The target is a NIPSNAP domain-containing protein from Sulfobacillus thermosulfidooxidans.

Target sequence: MAYIWVRSAVMRPERVLDAMTWAKQVTAYVNTLSEHQMSALYPFTGNQRQILWTCRHESLESLEQWIVRVRDDAGYIRMVETAQPGTFIMEMDDNILRILD

Starting binder sequence: MSDRRELFNATAHLPVGLGTLKATARLVEEDGRWFLDITIRYRDARGRVTEREERIPAPEGASLKYVVAVAEEKARAALEELRAQ

The two are predicted to dock like this:
């Protein structure tokens, strides 16, 4: 059974460039931490104040371990502290989708 | 001085007629203590939004599955409150 983790965030309209820049940078860094690859997405259609991140996992245990690995990584923590993403990104919600096949 | 770190985030969605309920549970560590910060948002069929927040204590070491279960429980409880109106 496979899952997709989806993180949805709303960008402050006056800080869109900062939000997109950070989204790309944090994604590139997080993707160095394990074999699981996260993608940062901006809606081509739909809510254009939104950024999404997605990451596929083969189990909920794999997803949990990945979240812990990332959140506890010193480099990640430093990036968050330096960028202060709460100043340009609001309302982060995580959803876990089960892949139907 | 306050040091807050989000550990897990999970959202549950329930349709309510033509509207939707959303409950987001955020497991956080703040000043050495563990909490669940919960946001419940209801959007009715006309697009009107009501929102409330609450904080409850959380066990240290709570898992992702625990946070998911809380989000689902809070969404279901909010549905029951709406039905009682």
């Amino acid at each position: 059974m496979a899952y997709i983790w989806v993180r949805s965030a709303v960008m402050r309209p006056e800080r869109v460039l900062d939000a997109m820049t950070w989204a790309k940078q944090v994604t590139a860094y997080v993707n160095t931490l394990s074999e699981h690859q996260m993608s940062a997405l901006y809606p081509f259609t739909g809510n254009q104040r939104q950024i999404l991140w997605t990451c596929r996992h083969e189990s909920l245990e794999s997803l949990e371990q990945w979240i812990v690995r990332v959140r506890d990584d010193a480099g990640y923590i430093r990036m968050v502290e330096t960028a202060q993403p709460g100043t340009f990104i609001m309302e982060m919600d995580d959803n876990i989708l089960r892949i139907l096949d | 001085m306050s040091d807050r770190r989000e550990l897990f985030n999970a959202t549950a969605h329930l349709p309510v007629g033509l509207g939707t309920l959303k409950a987001t549970a955020r497991l956080v560590e703040e000043d050495g203590r563990w909490f669940l910060d919960i946001t419940i948002r209801y959007r009715d069929a006309r697009g009107r939004v009501t929102e409330r927040e609450e904080r409850i204590p959380a066990p240290e070491g709570a898992s992702l599955k625990y946070v998911v279960a809380v989000a689902e429980e809070k969404a279901r409880a909010a549905l029951e409150e709406l039905r009682a109106q």

All structures and binding outcomes here were computed, and none was measured.

## Design 1

With serine 63 to aspartate, binding to the target probably deteriorated. The binder's loop residue Ser63 had only grazed target Glu64, and aspartate put a negative charge beside that carboxylate, presumably a repulsive pairing. Binder Leu64 also lost its backbone hydrogen bond to Glu64. The starting binder remained the parent, the best design so far.

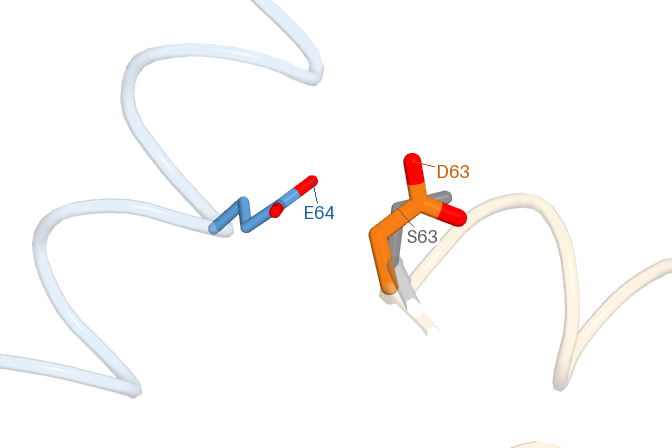
Serine 63 to aspartate beside target Glu64, with the old side chain gray, the new one orange and target residues blue. Only one of the repeated predictions is pictured each time, with dashes for its possible hydrogen bonds; the text counts only contacts that most of the models share.

## Design 2

Glutamate 6 to methionine yielded a binder predicted to be tighter. On the binder's first strand, Glu6 had merely brushed target Arg7, whereas Met6 packed against target Met92, and binder Phe8 gained contact with target Arg71. The added packing may have helped, although binder Asp3 now lay near the like-charged target Glu81. This design became the parent.

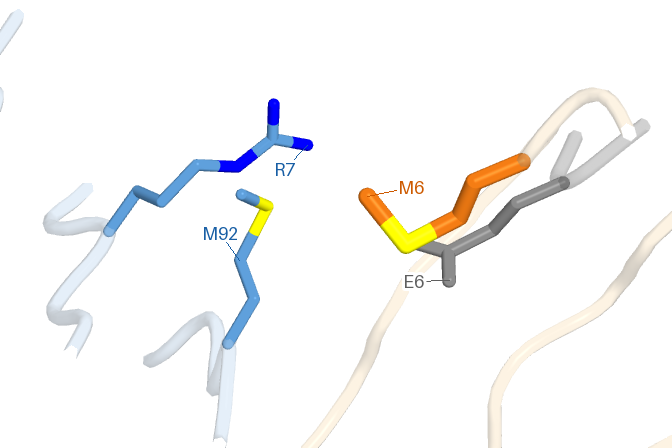
Glutamate 6 to methionine, with target Arg7 and Met92.

## Design 3

The binder carrying leucine 64 to histidine was predicted to underperform the parent by a wide margin. Leu64, in the binder's helix, had nestled against target Leu63, Glu64 and Ile96. The variant could not be placed reliably, but a polar ring plausibly suited this largely hydrophobic patch poorly.

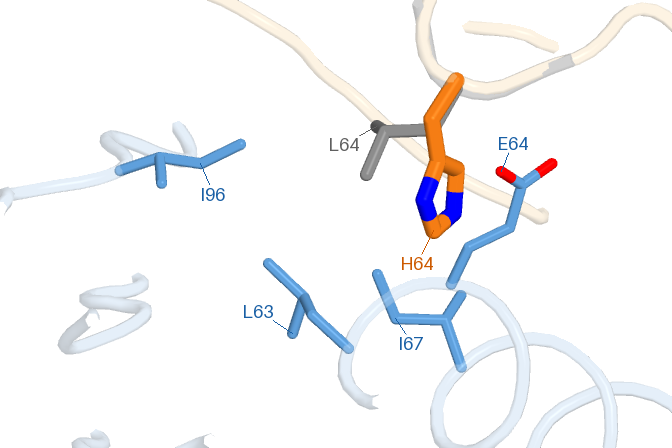
Leucine 64 to histidine, laid onto the parent's pose, with target Leu63, Glu64, Ile67 and Ile96.

## Design 4

With lysine 22 to arginine and valine 68 to proline, binding probably deteriorated sharply. Lys22, on the binder's second strand, had formed a salt bridge with target Asp93, while the binder's helical Val68 had just reached target Ile96. No dependable pose emerged. Arginine preserves the charge and proline tends to disrupt helices, so proline was the likelier culprit, though neither was tested alone.

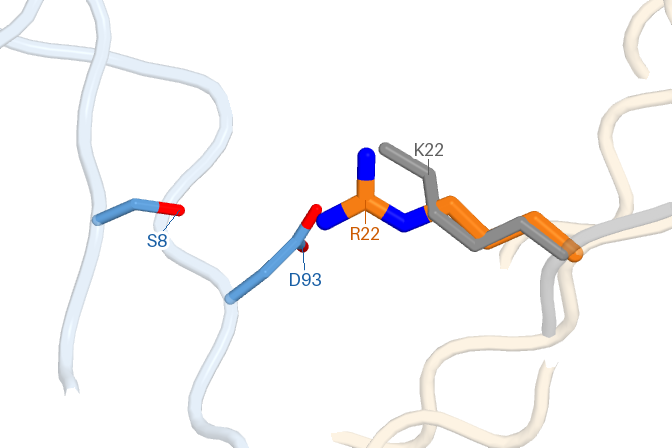
Lysine 22 to arginine, laid onto the parent's pose, with target Ser8 and Asp93.

## Design 5

Methionine 6 to glutamine with phenylalanine 8 to leucine gave a much looser predicted binder. Met6 had contacted target Met92, and Phe8, on the same strand, had lain across Glu64, Ile67, Val68 and Arg71 of a target helix. Both mutations reduced hydrophobic surface, but their effects could not be separated, and the binding mode was uncertain.

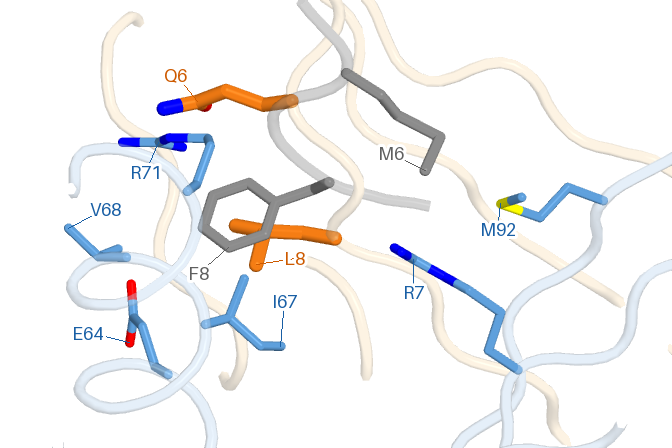
Methionine 6 to glutamine and phenylalanine 8 to leucine, with target Arg7, Glu64, Ile67, Val68, Arg71 and Met92.

## Design 6

Carrying leucine 64 to arginine, the binder fell far short of the parent in predicted binding. Arginine might in principle have paired with target Glu64, but no convincing complex formed. As with histidine, the likely problem was a polar group where leucine had met target Leu63 and Ile96.

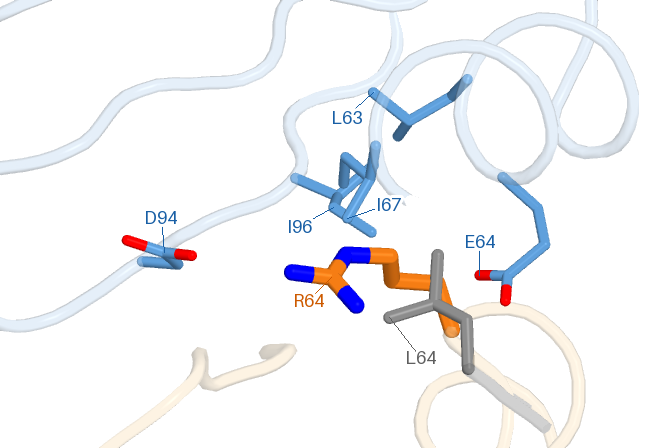
Leucine 64 to arginine, with target Leu63, Glu64, Ile67, Asp94 and Ile96.

## Design 7

For methionine 6 to phenylalanine, binding probably became much weaker. The binder's packing against target Met92 disappeared, and the ring only skimmed target Arg71. A rigid aromatic may have fitted poorly where a flexible chain had sat, though the contacts hardly explained so large a drop.

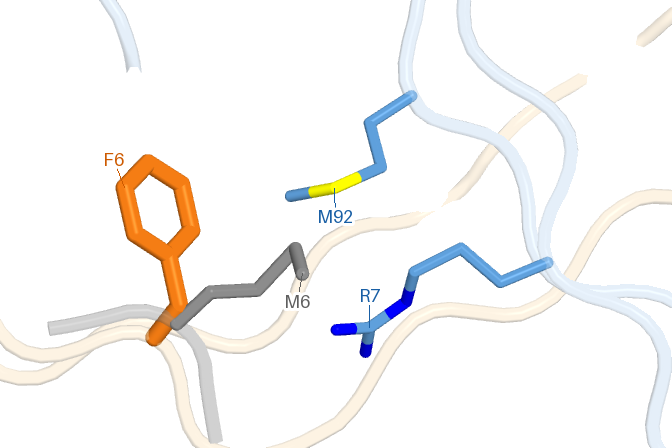
Methionine 6 to phenylalanine, with target Arg7 and Met92.

## Design 8

Arginine 5 to alanine produced a binder expected to be far looser. Arg5, on the binder's first strand, had made a salt bridge with target Asp72 and a hydrogen bond to the backbone of target Arg71. Alanine can make neither, and the lack of a reliable pose suggested that Arg5 anchored this end of the strand.

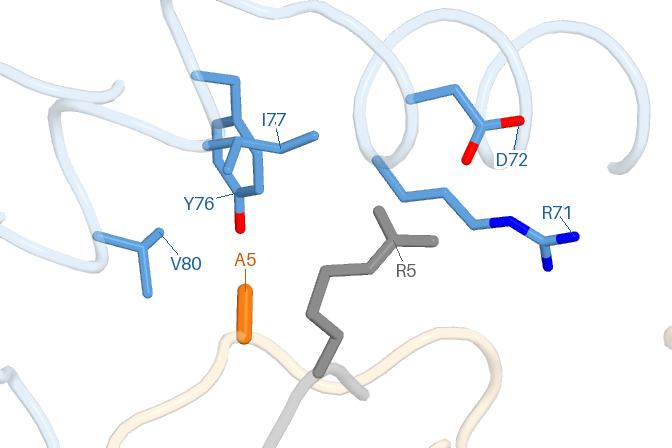
Arginine 5 to alanine, laid onto the parent's pose, with target Arg71, Asp72, Tyr76, Ile77 and Val80.

## Design 9

The binder with phenylalanine 8 to glutamine and leucine 64 to phenylalanine was predicted to trail the parent badly. Both original residues had rested on the target helix bearing Glu64. One became polar and the other bulkier, and either could have accounted for the absence of a well-defined complex.

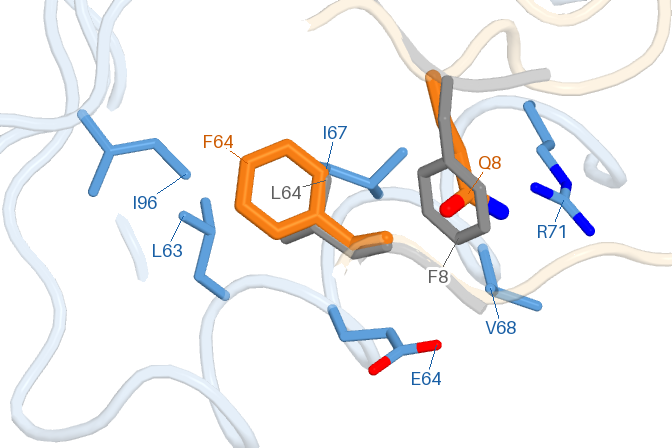
Phenylalanine 8 to glutamine and leucine 64 to phenylalanine, laid onto the parent's pose, with target Leu63, Glu64, Ile67, Val68, Arg71 and Ile96.

## Design 10

With asparagine 9 to histidine, binding probably suffered greatly. Asn9, on the binder's first strand, had hydrogen-bonded to the backbone of target Met92 and Asp94 while tucking against Asp93 and Asp94. The variant had no trustworthy pose. Presumably the larger ring could not reproduce the compact amide's hydrogen-bond geometry.

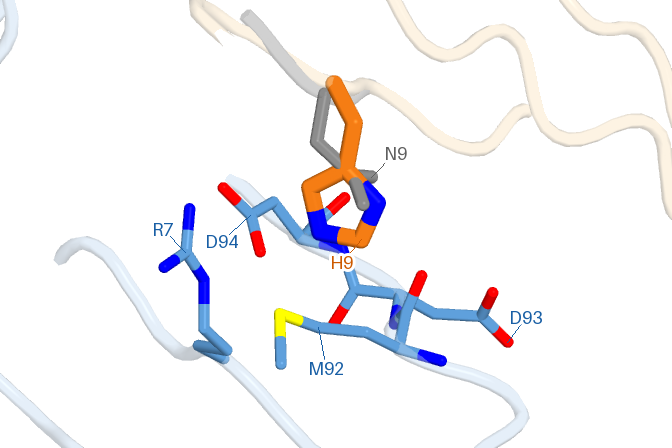
Asparagine 9 to histidine, laid onto the parent's pose, with target Arg7, Met92, Asp93 and Asp94.

## Design 11

Methionine 6 to leucine yielded a binder predicted to be roughly equivalent to the parent. Leu6 made only glancing contact with target Arg7, Arg71 and Met92, so close packing against Met92 seemed dispensable. The position apparently preferred aliphatic chains to glutamate or phenylalanine. Methionine was kept.

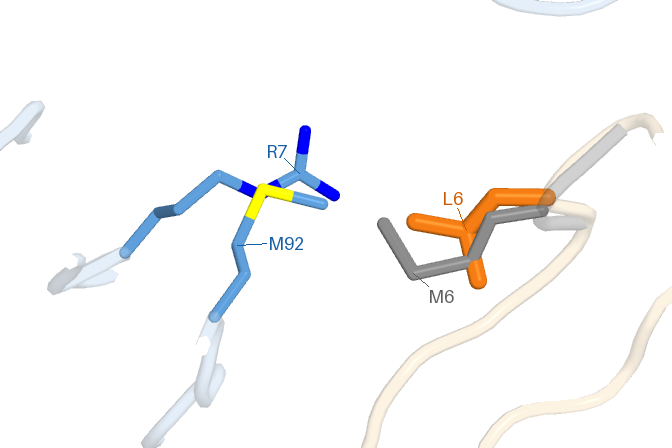
Methionine 6 to leucine, with target Arg7 and Met92.

## Design 12

Carrying leucine 7 to isoleucine and leucine 64 to methionine, the binder was predicted to do far worse than the parent. Binder Leu7 had leaned on target Arg71 and hydrogen-bonded to it through its own backbone, while Leu64 had met target Leu63, Glu64 and Ile96. Both mutations were conservative, yet the pose became uncertain, hinting that shape mattered at one or both sites.

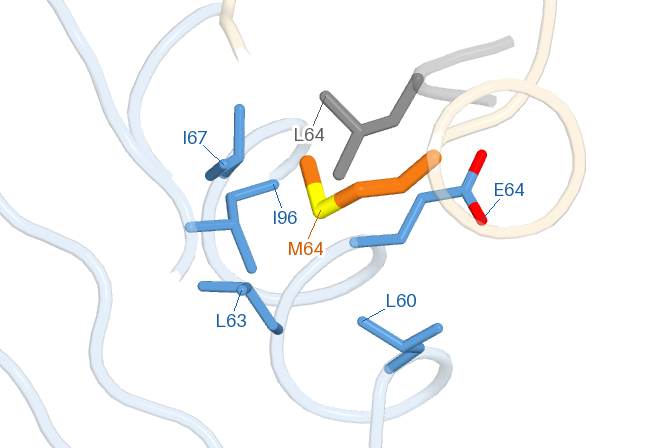
Leucine 64 to methionine, with target Leu60, Leu63, Glu64, Ile67 and Ile96.

## Design 13

With aspartate 3 to asparagine and serine 63 to arginine, binding probably improved. In one binder loop, Asn3 made no lasting target contact but removed the like-charge pairing with target Glu81. In another, Arg63 lay along target Glu64 and formed a salt bridge with it, where serine had scarcely reached. Either electrostatic change could have helped, and the gain came despite Met6 losing its packing against target Met92. Both mutations passed into the new parent.

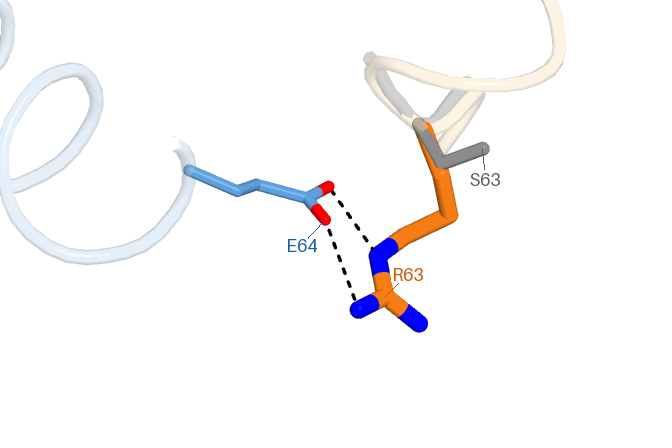
Serine 63 to arginine, with target Glu64.

## Design 14

Phenylalanine 8 to valine with arginine 63 to lysine gave a far looser binder in the prediction, with no settled pose. Lysine kept the charge facing target Glu64, whereas valine was probably too small to span target Glu64, Ile67, Val68 and Arg71 as the ring had. That pointed toward valine without clearing lysine.

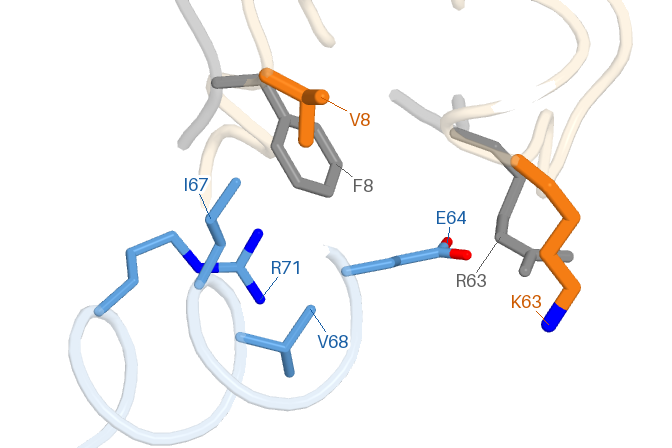
Phenylalanine 8 to valine and arginine 63 to lysine, with target Glu64, Ile67, Val68 and Arg71.

## Design 15

The binder carrying arginine 26 to tyrosine was predicted to underperform the parent. On the binder's second strand, tyrosine retained the hydrogen bond to the backbone of target Met92 but gave up the salt bridge with target Asp93. Binder Thr24 also lost packing against Asp93. Met6 regained its contact with Met92, apparently too little to compensate.

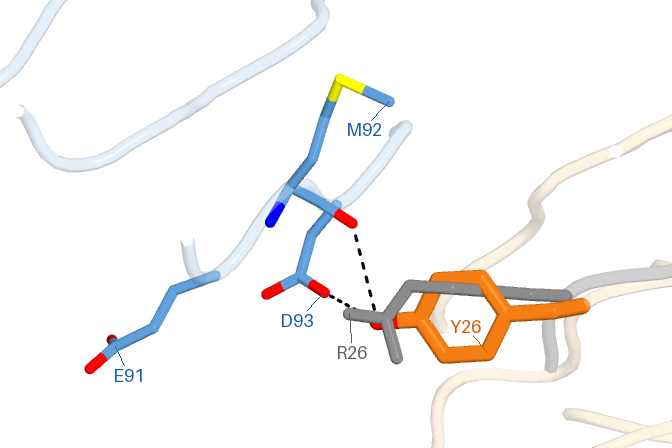
Arginine 26 to tyrosine, with target Glu91, Met92 and Asp93.

## Design 16

For threonine 24 to methionine, binding probably weakened. Methionine still rested against target Asp93 but lacked threonine's hydrogen bond to it. The binder's neighboring Arg26 also lost both its salt bridge with Asp93 and its hydrogen bond to the backbone of target Met92, suggesting that the longer side chain had crowded it.

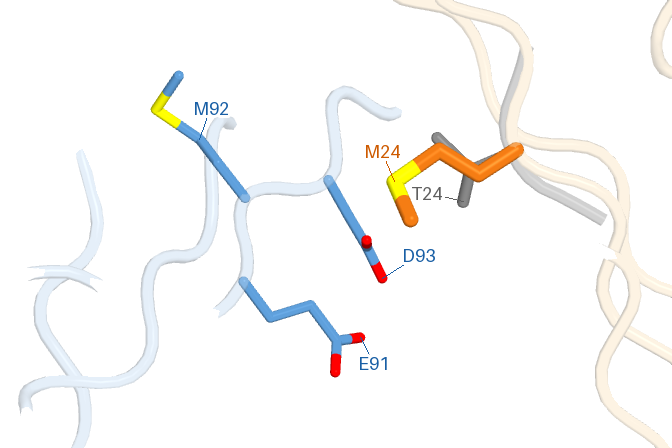
Threonine 24 to methionine, with target Glu91, Met92 and Asp93.

## Design 17

Lysine 22 to glutamate yielded a much looser predicted binder. The salt bridge with target Asp93 vanished, and Glu22 found no stable partner on the target. Reversing the charge had likely turned attraction into repulsion.

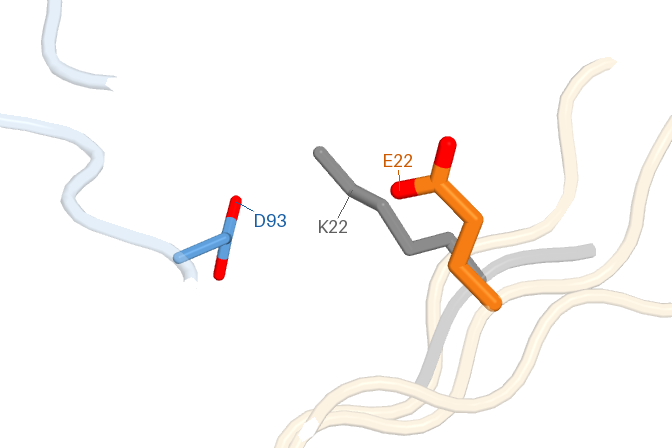
Lysine 22 to glutamate, with target Asp93.

## Design 18

With phenylalanine 8 to glutamine as its only mutation, the binder was predicted to lag far behind the parent. Gln8 only brushed target Ile67, Val68 and Arg71, and no longer packed against Glu64, although binder Met6 recovered contact with target Met92. This isolated position 8 and suggested that the target helix needed a broad hydrophobic partner.

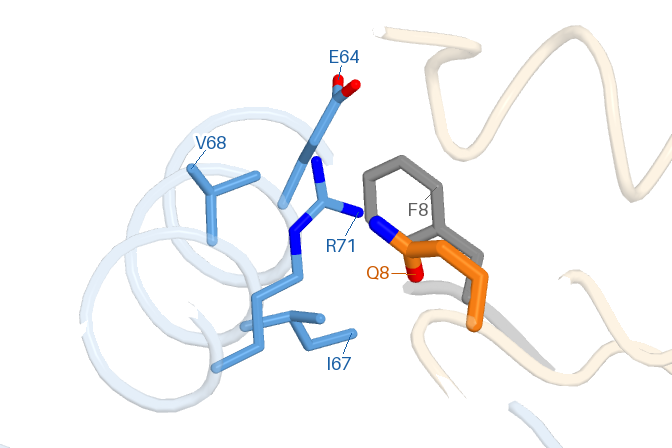
Phenylalanine 8 to glutamine, with target Glu64, Ile67, Val68 and Arg71.

## Design 19

For lysine 22 to histidine, binding probably declined. Shorter and mostly neutral, histidine made only slight contact with target Asp93 and no salt bridge. The loss was milder than with glutamate, consistent with removing a favorable charge costing less than reversing it.

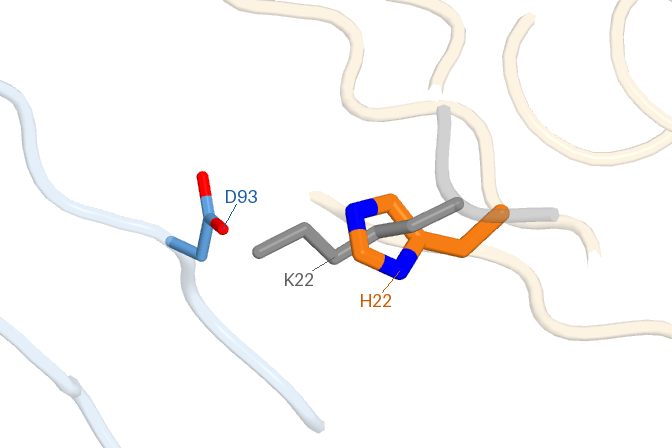
Lysine 22 to histidine, with target Asp93.

## The resulting binder

Design 13 was the best overall, with a confidently modelled interface and better predicted binding than the start. It carried aspartate 3 to asparagine, glutamate 6 to methionine and serine 63 to arginine.

Final binder sequence: MSNRRMLFNATAHLPVGLGTLKATARLVEEDGRWFLDITIRYRDARGRVTEREERIPAPEGARLKYVVAVAEEKARAALEELRAQ

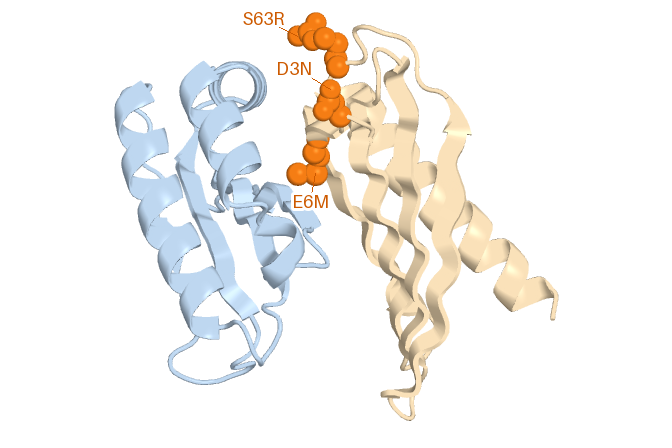
The whole final complex, with the target pale blue, the binder pale orange and side chains that differ from the start as orange spheres.

## What the target wanted

The predictions favored hydrophobic packing against the target's helical surface, supplied by the binder's aromatic Phe8 and aliphatic Leu64. Every design altering either fared far worse, though only polar replacements were tested alone. At binder position 6, methionine or leucine was preferred to glutamate or phenylalanine.

Around that core, they favored positive binder residues facing target carboxylates: Arg5 at Asp72, Lys22 and Arg26 at Asp93, and probably Arg63 at Glu64. Compact polar side chains suited the target's Met92 to Asp94 stretch, with binder Asn9 bonding to its backbone and Thr24 to Asp93. The binder's Thr11, His13 and Arg41 engaged target Asp94, Asn95 and Glu91, respectively, but were never varied.

On these predictions, a binder should avoid acidic residues at positions 22 and 63, polar ones at 8 and 64, added bulk at 9 and 24, and loss of the positive charges at 5, 22 and 26.